# A nanobody interface on a Paenibacillus O-methyltransferase

A proline, flanked by two leucines, sits in a loop beside the β-strands of this site on an O-methyltransferase from Paenibacillus. The binder is a nanobody. All structures and effects described here are computed by a structural model, and are plausible but unverified by experiment.

Target sequence: MRLEHIPLARQVEIAFRAMKKELIELSSGTVLIQIRNNMIGKFGIRHLPLEAMDGQVNKAGRGLTNSQFEQFRKMAIDSLKYKVNWTHGEILFDFMVKKGTLYTSVQFESNYILRLKSLVI

Starting nanobody: EVQLVESGGGVVQPGGSLRLSCAASGFTLSSYYMYWYRQAAGIERELIASISTLGATKYADSVKGRFTISRDNSENTMYLQMNSLRAEDTGLYYCVKDSSRTVSSWGGSYVWGQGTLVTVSS

The two are predicted to dock like this:
């Protein structure tokens, strides 16, 4: 896939749309997005184990509704305004639906590379 | 160093209750998916309860409605409340930490406690 100089917010939008079919089947989990040179590398969803054994998932406990998916996607994009001064790292978006309410959180992890050649021997 | 120390196991009569504790050190418990597994003699380990970073919980059918996973973030401790205990609940109970926080750490090794023994005897 070619991600020519697309703003990061648009890349996150594309990533969320790519995961939508899976996300609407889940009531909880974590979206993980690797950032390399201010571009998305690998991304995906960590599942909470035993999700499939919850008997309520088949009817009342289905995953994110379309509205909740859009709410989650918008939260993820809006959170990028708090990402400053780093180009490499990871973003973790936790989600959970409890009693019909979507709960989310975001965590940023920045990465640095020590450039020993710049220190000159 | 990451460590998990289970406690609270013991001998209990059928129908009784027991609360297991898992004290975590070397990491923030609420930042990771956490699990309870159990193992009866001659059987593979069974995942019985899970808790997400936001506190979502799921249970195996064999314990649903009888067992409750919870945590106390201020004590960095996870719990398993076991009610209506049955003989088939006898086994070694493990607290387990998922290793993954990043895409590059997916599929990494779990960290296991030493286990605490629960014996349900009539």
């Amino acid at each position: 896939m070619r991600l020519e100089h697309i703003p990061l917010a648009r890349q996150v939008e594309i990533a969320f749309r790519a995961m939508k079919k899976e996300l609407i089947e889940l009531s909880s989990g974590t979206v993980l997005i690797q950032i390399r040179n201010n571009m998305i590398g690998k991304f995906g969803i960590r599942h909470l184990p035993l999700e499939a054994m919850d008997g309520q998932v088949n009817k009342a406990g289905r995953g994110l509704t379309n509205s909740q998916f859009e709410q989650f996607r918008k939260m993820a994009i809006d959170s990028l305004k708090y990402k400053v001064n780093w180009t490499h790292g990871e973003i973790l978006f936790d989600f959970m639906v409890k009693k019909g309410t979507l709960y989310t959180s975001v965590q940023f992890e920045s990465n640095y590379i020590l450039r020993l050649k710049s220190l000159v021997i | 160093e990451v460590q998990l120390v289970e406690s609270g196991g013991g001998v209990v009569q059928p129908g009784g209750s027991l609360r297991l504790s898992c004290a975590a050190s070397g990491f923030t418990l609420s930042s990771y998916y956490m699990y309870w597994y159990r193992q009866a003699a001659g059987i593979e380990r069974e995942l019985i309860a899970s808790i997400s970073t936001l506190g979502a919980t799921k249970y195996a059918d064999s314990v649903k409605g009888r067992f409750t996973i919870s945590r106390d973030n201020s004590e960095n401790t996870m719990y398993l409340q076991m009610n209506s205990l049955r003989a088939e609940d006898t086994g070694l109970y493990y607290c387990v930490k998922d290793s993954s926080r990043t895409v590059s750490s997916w599929g990494g090794s779990y960290v296991w406690g030493q286990g605490t023994l629960v014996t349900v005897s009539s």

Numbering runs sequentially along each chain, without an antibody scheme. At the start, binder Y33, Y35, L47, S50 and K58 surround the target's L48, P49 and L50. Binder L54 rests on the strand surface at target D94, F95, M96 and T104, while CDR3 reaches target L32, Q34 and K42. Each round is compared with the reference, the best design so far.

## CDR2 and CDR3 at opposite sides of the site

Round 1 makes the edits K58A, T102S and V103W. With these in place, predicted binding is stronger than for the starting design. W103 keeps valine's contacts with target L32, Q34 and K42 and its backbone hydrogen bond to E90, and spreads onto target F43, G44 and E90. A58 still touches target L48 and L50 but gives up lysine's salt bridges to E51 and D54 and its hydrogen bond to S27. S102 only grazes target E90, where threonine packed. Their separate contributions are unclear, and all three edits enter the reference.

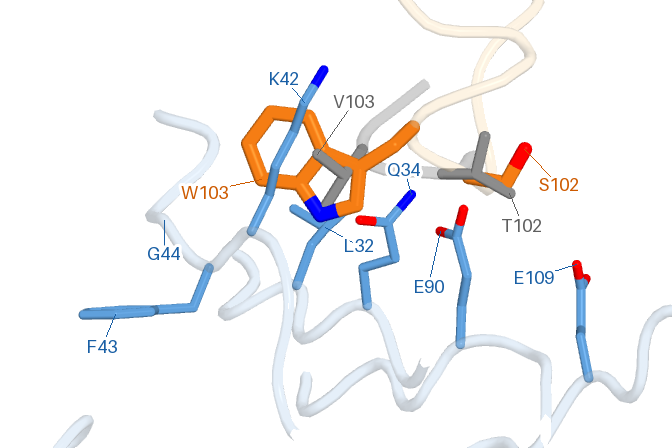
V103W and T102S near target L32, K42, F43 and E90, with old side chains gray, new ones orange and target residues blue. The close-ups each come from a single predicted structure, whose polar contacts are dashed; the text counts only contacts that most of the models share.

## The proline loop and neighboring arginine

Round 2 pairs Y35L with S50F. Carrying these, the binder is predicted to be greatly impaired relative to the reference. Binder Y35 lies against target P49, and S50 hydrogen-bonds to that proline's backbone. The variant has no reliable pose, but phenylalanine's side chain cannot make that bond, and leucine may cover the proline less well than a ring.

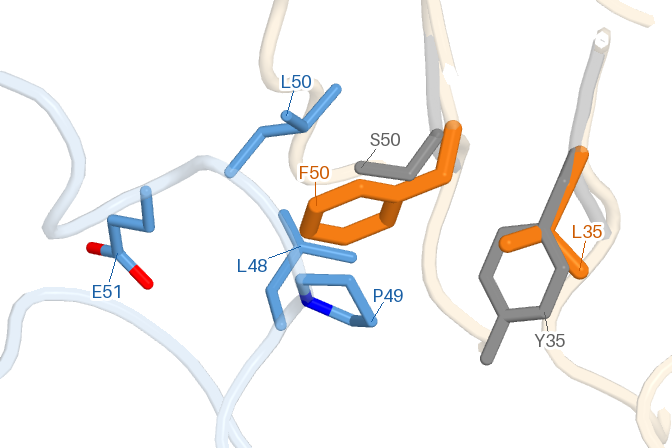
S50F and Y35L laid onto the earlier design's pose, beside target L48, P49, L50 and E51.

Round 3 restores two starting residues with A58K and S102T. When they are modeled, the complex is strongly destabilized. K58 touches target L48 and L50, as alanine does, without recovering its salt bridges, and T102 packs against target E90 again. An unpaired charge beside leucines may be costly, though the edits are not separated. Evidently V103W alone does not reproduce the first round's gain.

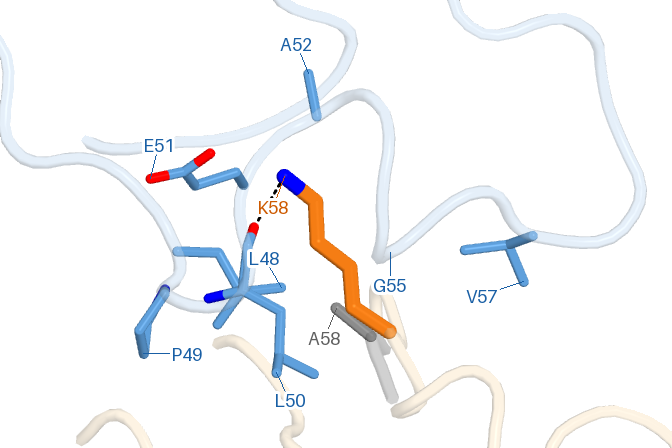
A58K beside target L48, P49, L50 and E51.

Round 4 brings D98Q and S100W. Introduce them and the result is a steep decline in predicted binding. Both original residues only brush target R46, and the variant cannot be placed with confidence. Removing a negative charge near that arginine, or crowding it with an indole, could be responsible.

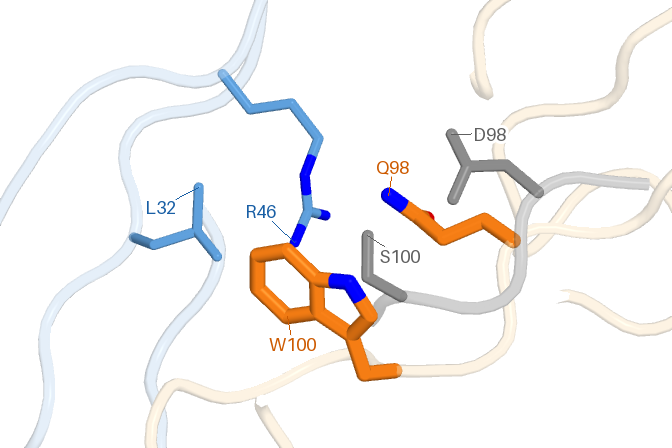
S100W and D98Q with target L32 and R46.

Round 5 combines Y35H and S100K. With both in place, predicted binding is much weaker than for the reference. H35 stays against target P49, and K100 reaches target L92 and hydrogen-bonds to Q107, beyond serine's slight contact with R46. However, binder S50 loses its bond to the target P49 backbone, which may matter more than the added contacts.

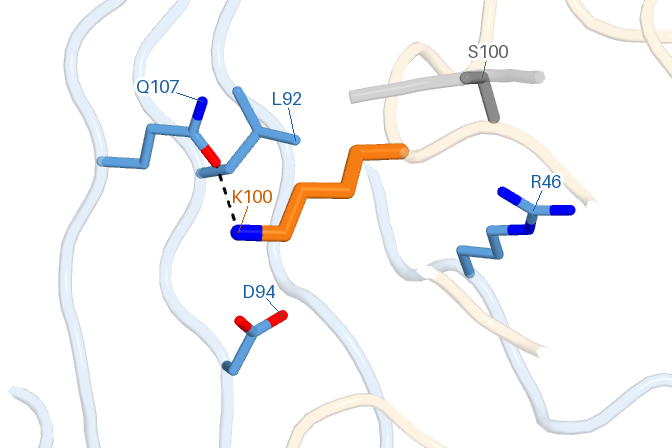
S100K near target R46, L92, D94 and Q107, with the old binder laid onto the new pose.

## Packing across the loop and strands

Round 6 makes A58N, Y59M and W103Q. Carrying these, the binder is impaired in predicted binding. N58 adds hydrogen bonds to the backbone of target L48 and P49, and position 59 remains marginal to target L50. Q103 keeps the backbone bond to target E90 but loses tryptophan's packing. That loss suggests a flexible polar side chain suits the patch around target L32 and F43 poorly.

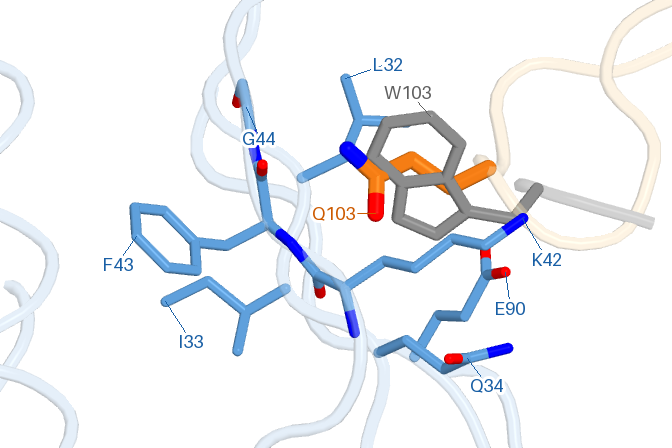
W103Q over target L32, Q34, K42, F43 and E90.

Round 7 pairs Y33L with S52Y. When they are modeled, the complex is greatly destabilized. Binder Y33 hydrogen-bonds to the side chain and backbone of target T30 and lies against R46, L48 and P49, while binder S52 skims target L48. No dependable pose emerges. Leucine lacks the bonding hydroxyl, and tyrosine at 52 may crowd the loop.

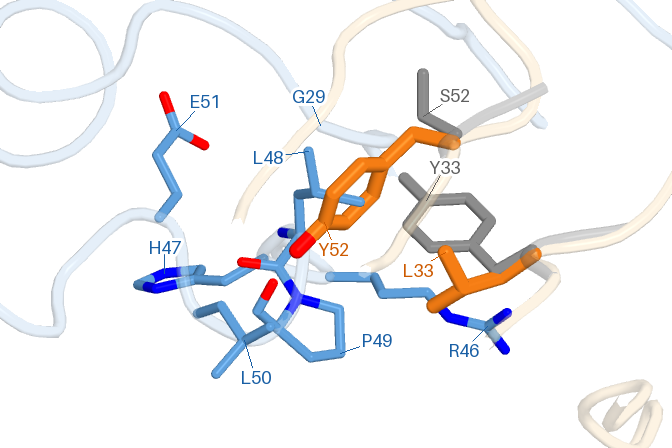
Y33L and S52Y laid onto the earlier design's pose, near target G29, R46, L48 and P49.

Round 8 combines G55E, A56S and S100V. Introduce these and predicted binding falls sharply. In the reference, A56 rests on target M96, G55 grazes it, and S100 grazes target R46. The variant's placement is uncertain, so contacts cannot explain the loss, although added polarity beside a methionine is a possible cause.

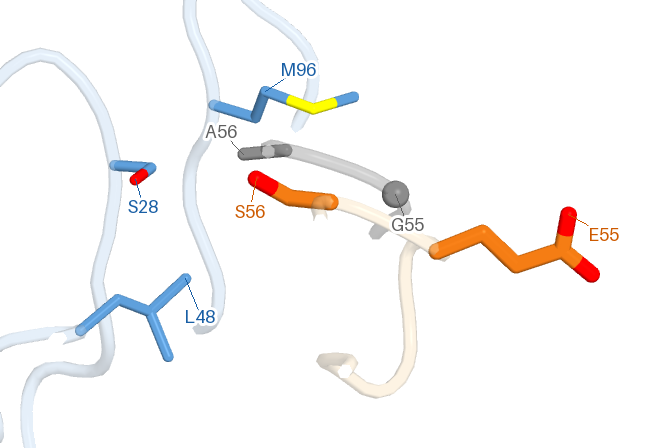
A56S and G55E with target S28, L48 and M96.

Round 9 makes S102T and W103V, leaving K58A as the only change from the start. With these in place, predicted binding is far weaker than for the reference. Tryptophan's broad cover of the patch at target L32 is removed, and no reliable pose remains. S102 hardly touches the target, but S102T also features in round 3's loss, so valine cannot take the blame alone.

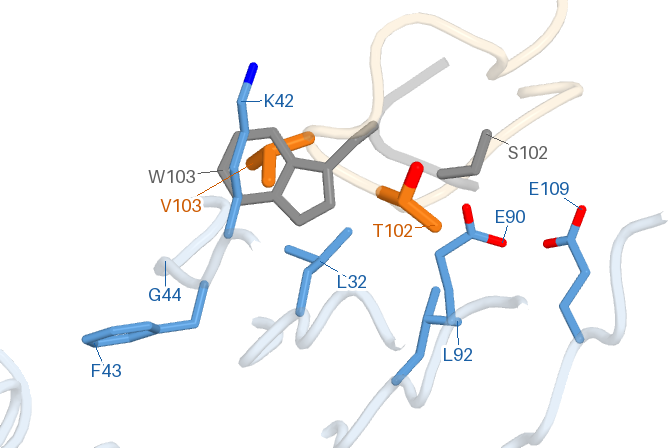
W103V and S102T near target L32, K42, F43, E90 and E109.

Round 10 pairs L54N with T57V. Carrying them, the binder is predicted to be severely impaired. Binder L54 fits against target D94, F95, M96 and T104, whereas T57 scarcely reaches target L48. The variant has no trustworthy pose. Replacing a well-packed leucine with a polar amide seems the likelier cause.

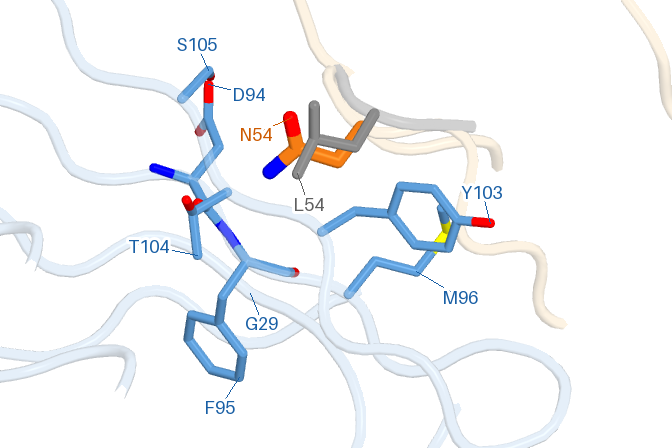
L54N laid onto the earlier design's pose, against target D94, F95, M96 and T104.

Round 11 combines S50F and W103L. When these are modeled, the complex is heavily destabilized. They remove the hydroxyl that bonds to the target P49 backbone and shrink the side chain over target L32 and F43, and the new contacts cannot be resolved. S50F recurs from round 2, so this says little about leucine at 103 on its own.

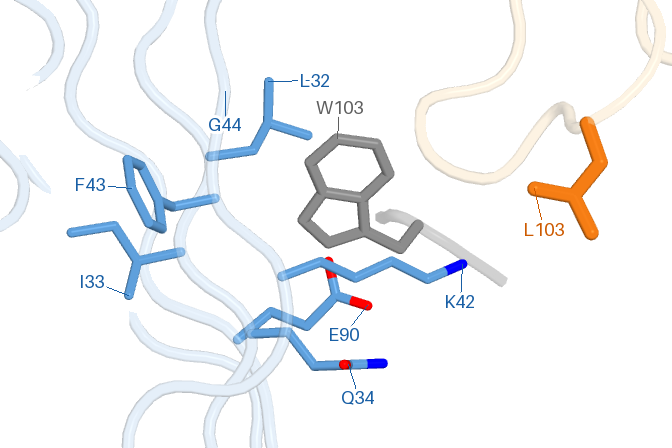
W103L laid onto the earlier design's pose, over target L32, Q34, K42 and F43.

## The strand face from target D94 to F43

Round 12 brings T53R and S102K. Introduce them and the result is an improvement in predicted binding. Where threonine hydrogen-bonds to target D94, R53 packs against it, forms a salt bridge and extends a hydrogen bond to target Q107. K102 only skims target L32, I45 and R46, and binder W103 loses its backbone bond to target E90. The contacts point to the long, cationic arginine as a good match, although its effect is not isolated. Both edits join the reference.

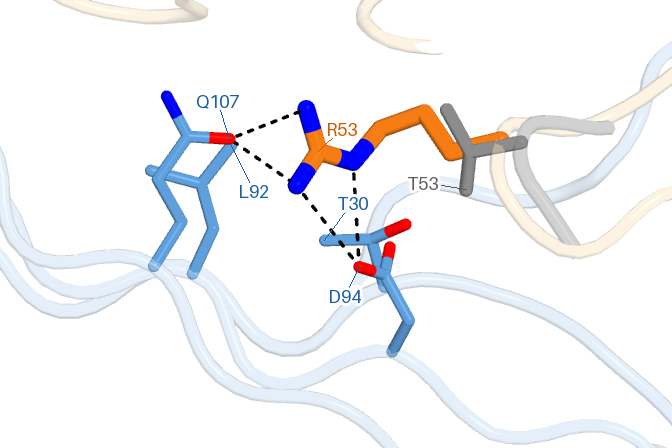
T53R with target T30, L92, D94 and Q107.

Round 13 makes W103V and G108S. With these in place, predicted binding is about the same as for the new reference. V103 keeps target L32, K42 and F43 but loses Q34, and binder W106 gains contact with target G44. Position 108 has no lasting contact either way. A smaller hydrophobic residue at 103 apparently suffices in this setting, and the reference stays unchanged.

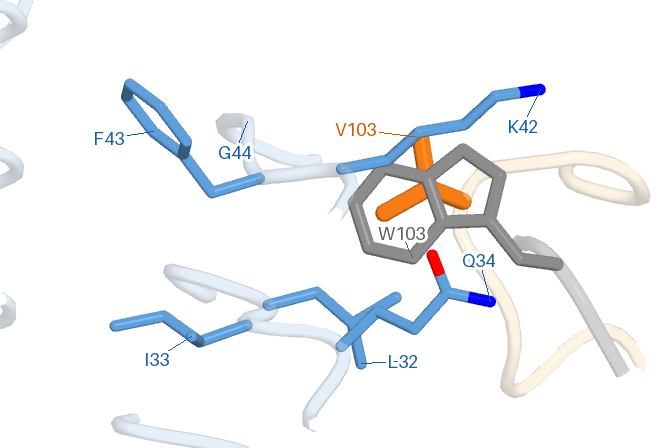
W103V over target L32, Q34, K42, F43 and G44.

## Target T30 and the loop leucines

Round 14 combines Y33N, Y35F and S100N. Carrying these, the binder is greatly impaired in predicted binding. N33 loses tyrosine's hydrogen bonds to target T30 and its packing, leaving only a faint touch on target L48. F35 still covers target P49 and N100 reaches target L92, but binder R53 loses its bond to target Q107. Other packing shifts around the loop seem not to make up for the missing Y33.

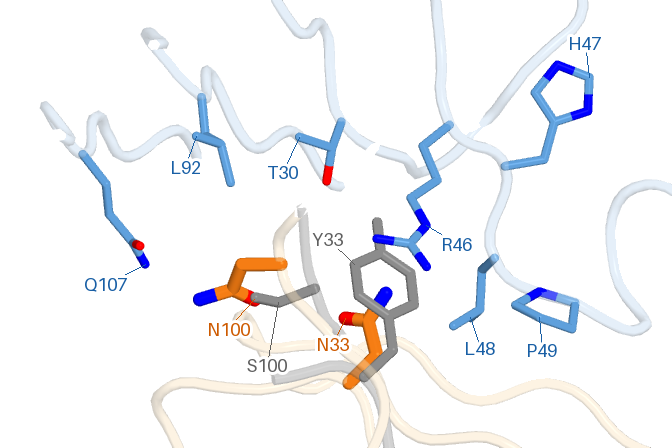
Y33N and S100N near target T30, R46, L48, L92 and Q107.

Round 15 pairs A58T with Y59F. When they are modeled, the complex is strongly destabilized. A58 touches target L48, L50 and E51, but T58 keeps only L48, and F59 loses tyrosine's slight contact with L50. The bond from binder S50 to target P49 and the salt bridge from binder K64 to target D54 also disappear, suggesting that this edge of the nanobody sits less snugly on the loop.

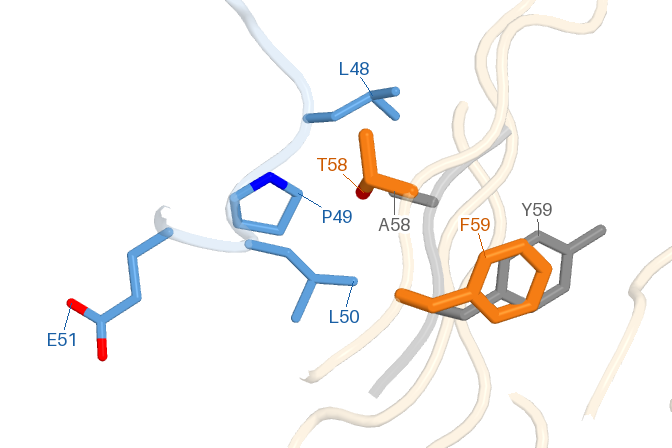
A58T and Y59F beside target L48, P49, L50 and E51.

Round 16 brings Y33S and T57Y. Introduce them and predicted binding drops steeply. Serine is probably too short to reproduce tyrosine's bonds to target T30 or its packing on R46 and L48. A ring at 57 adds bulk where threonine just brushes target L48. Without a reliable pose, both explanations remain tentative.

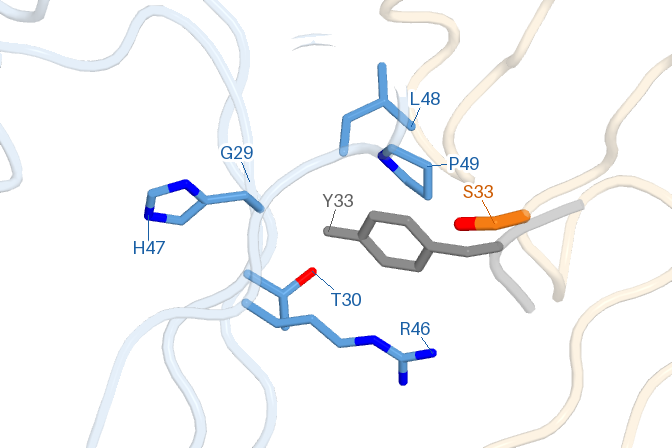
Y33S with target T30, R46, L48 and P49.

## The whole interface

The best design is the one from round 12, which carries T53R, K58A, T102K and V103W relative to the start. Its predicted binding is far better than the starting nanobody's, and its modeled interface is moderately confident.

Final nanobody: EVQLVESGGGVVQPGGSLRLSCAASGFTLSSYYMYWYRQAAGIERELIASISRLGATAYADSVKGRFTISRDNSENTMYLQMNSLRAEDTGLYYCVKDSSRKWSSWGGSYVWGQGTLVTVSS

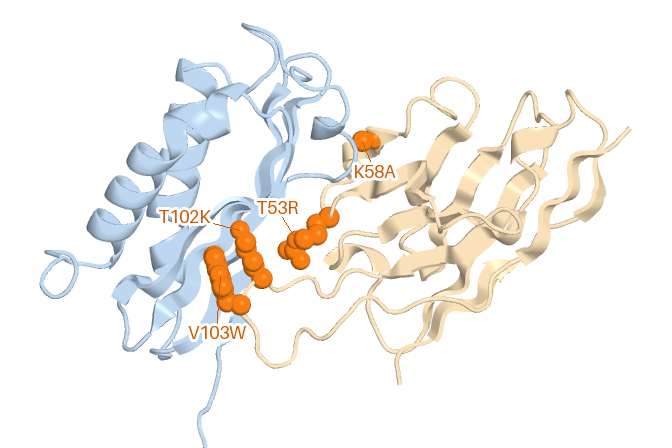
The final complex, with the target pale blue, the binder pale orange and side chains that differ from the start as orange spheres.

Every round changes several residues, so preferences at single positions are inferences. Around the target's proline loop, the predictions favor a binder with tyrosine at 33 to bond with target T30, a ring at 35 against target P49, serine at 50 for that proline's backbone, and a small alanine at 58. On the strands they favor arginine at 53 for target D94 and Q107, leucine at 54 and alanine at 56 against target M96, and a hydrophobic residue at 103 over target L32 and F43. Tryptophan serves there, as does valine in the final background with G108S.

Binder K64, D98 and R101 form modeled salt bridges with target D54, R46 and E109, respectively. Binder D61 lies close to the like-charged target D54, a possible weakness that remains untested. The predictions disfavor combinations that shorten the binder's Y33, add bulk at 50 or 58, put polar side chains at 54, 56 or 103, replace S100, or return threonine to 102.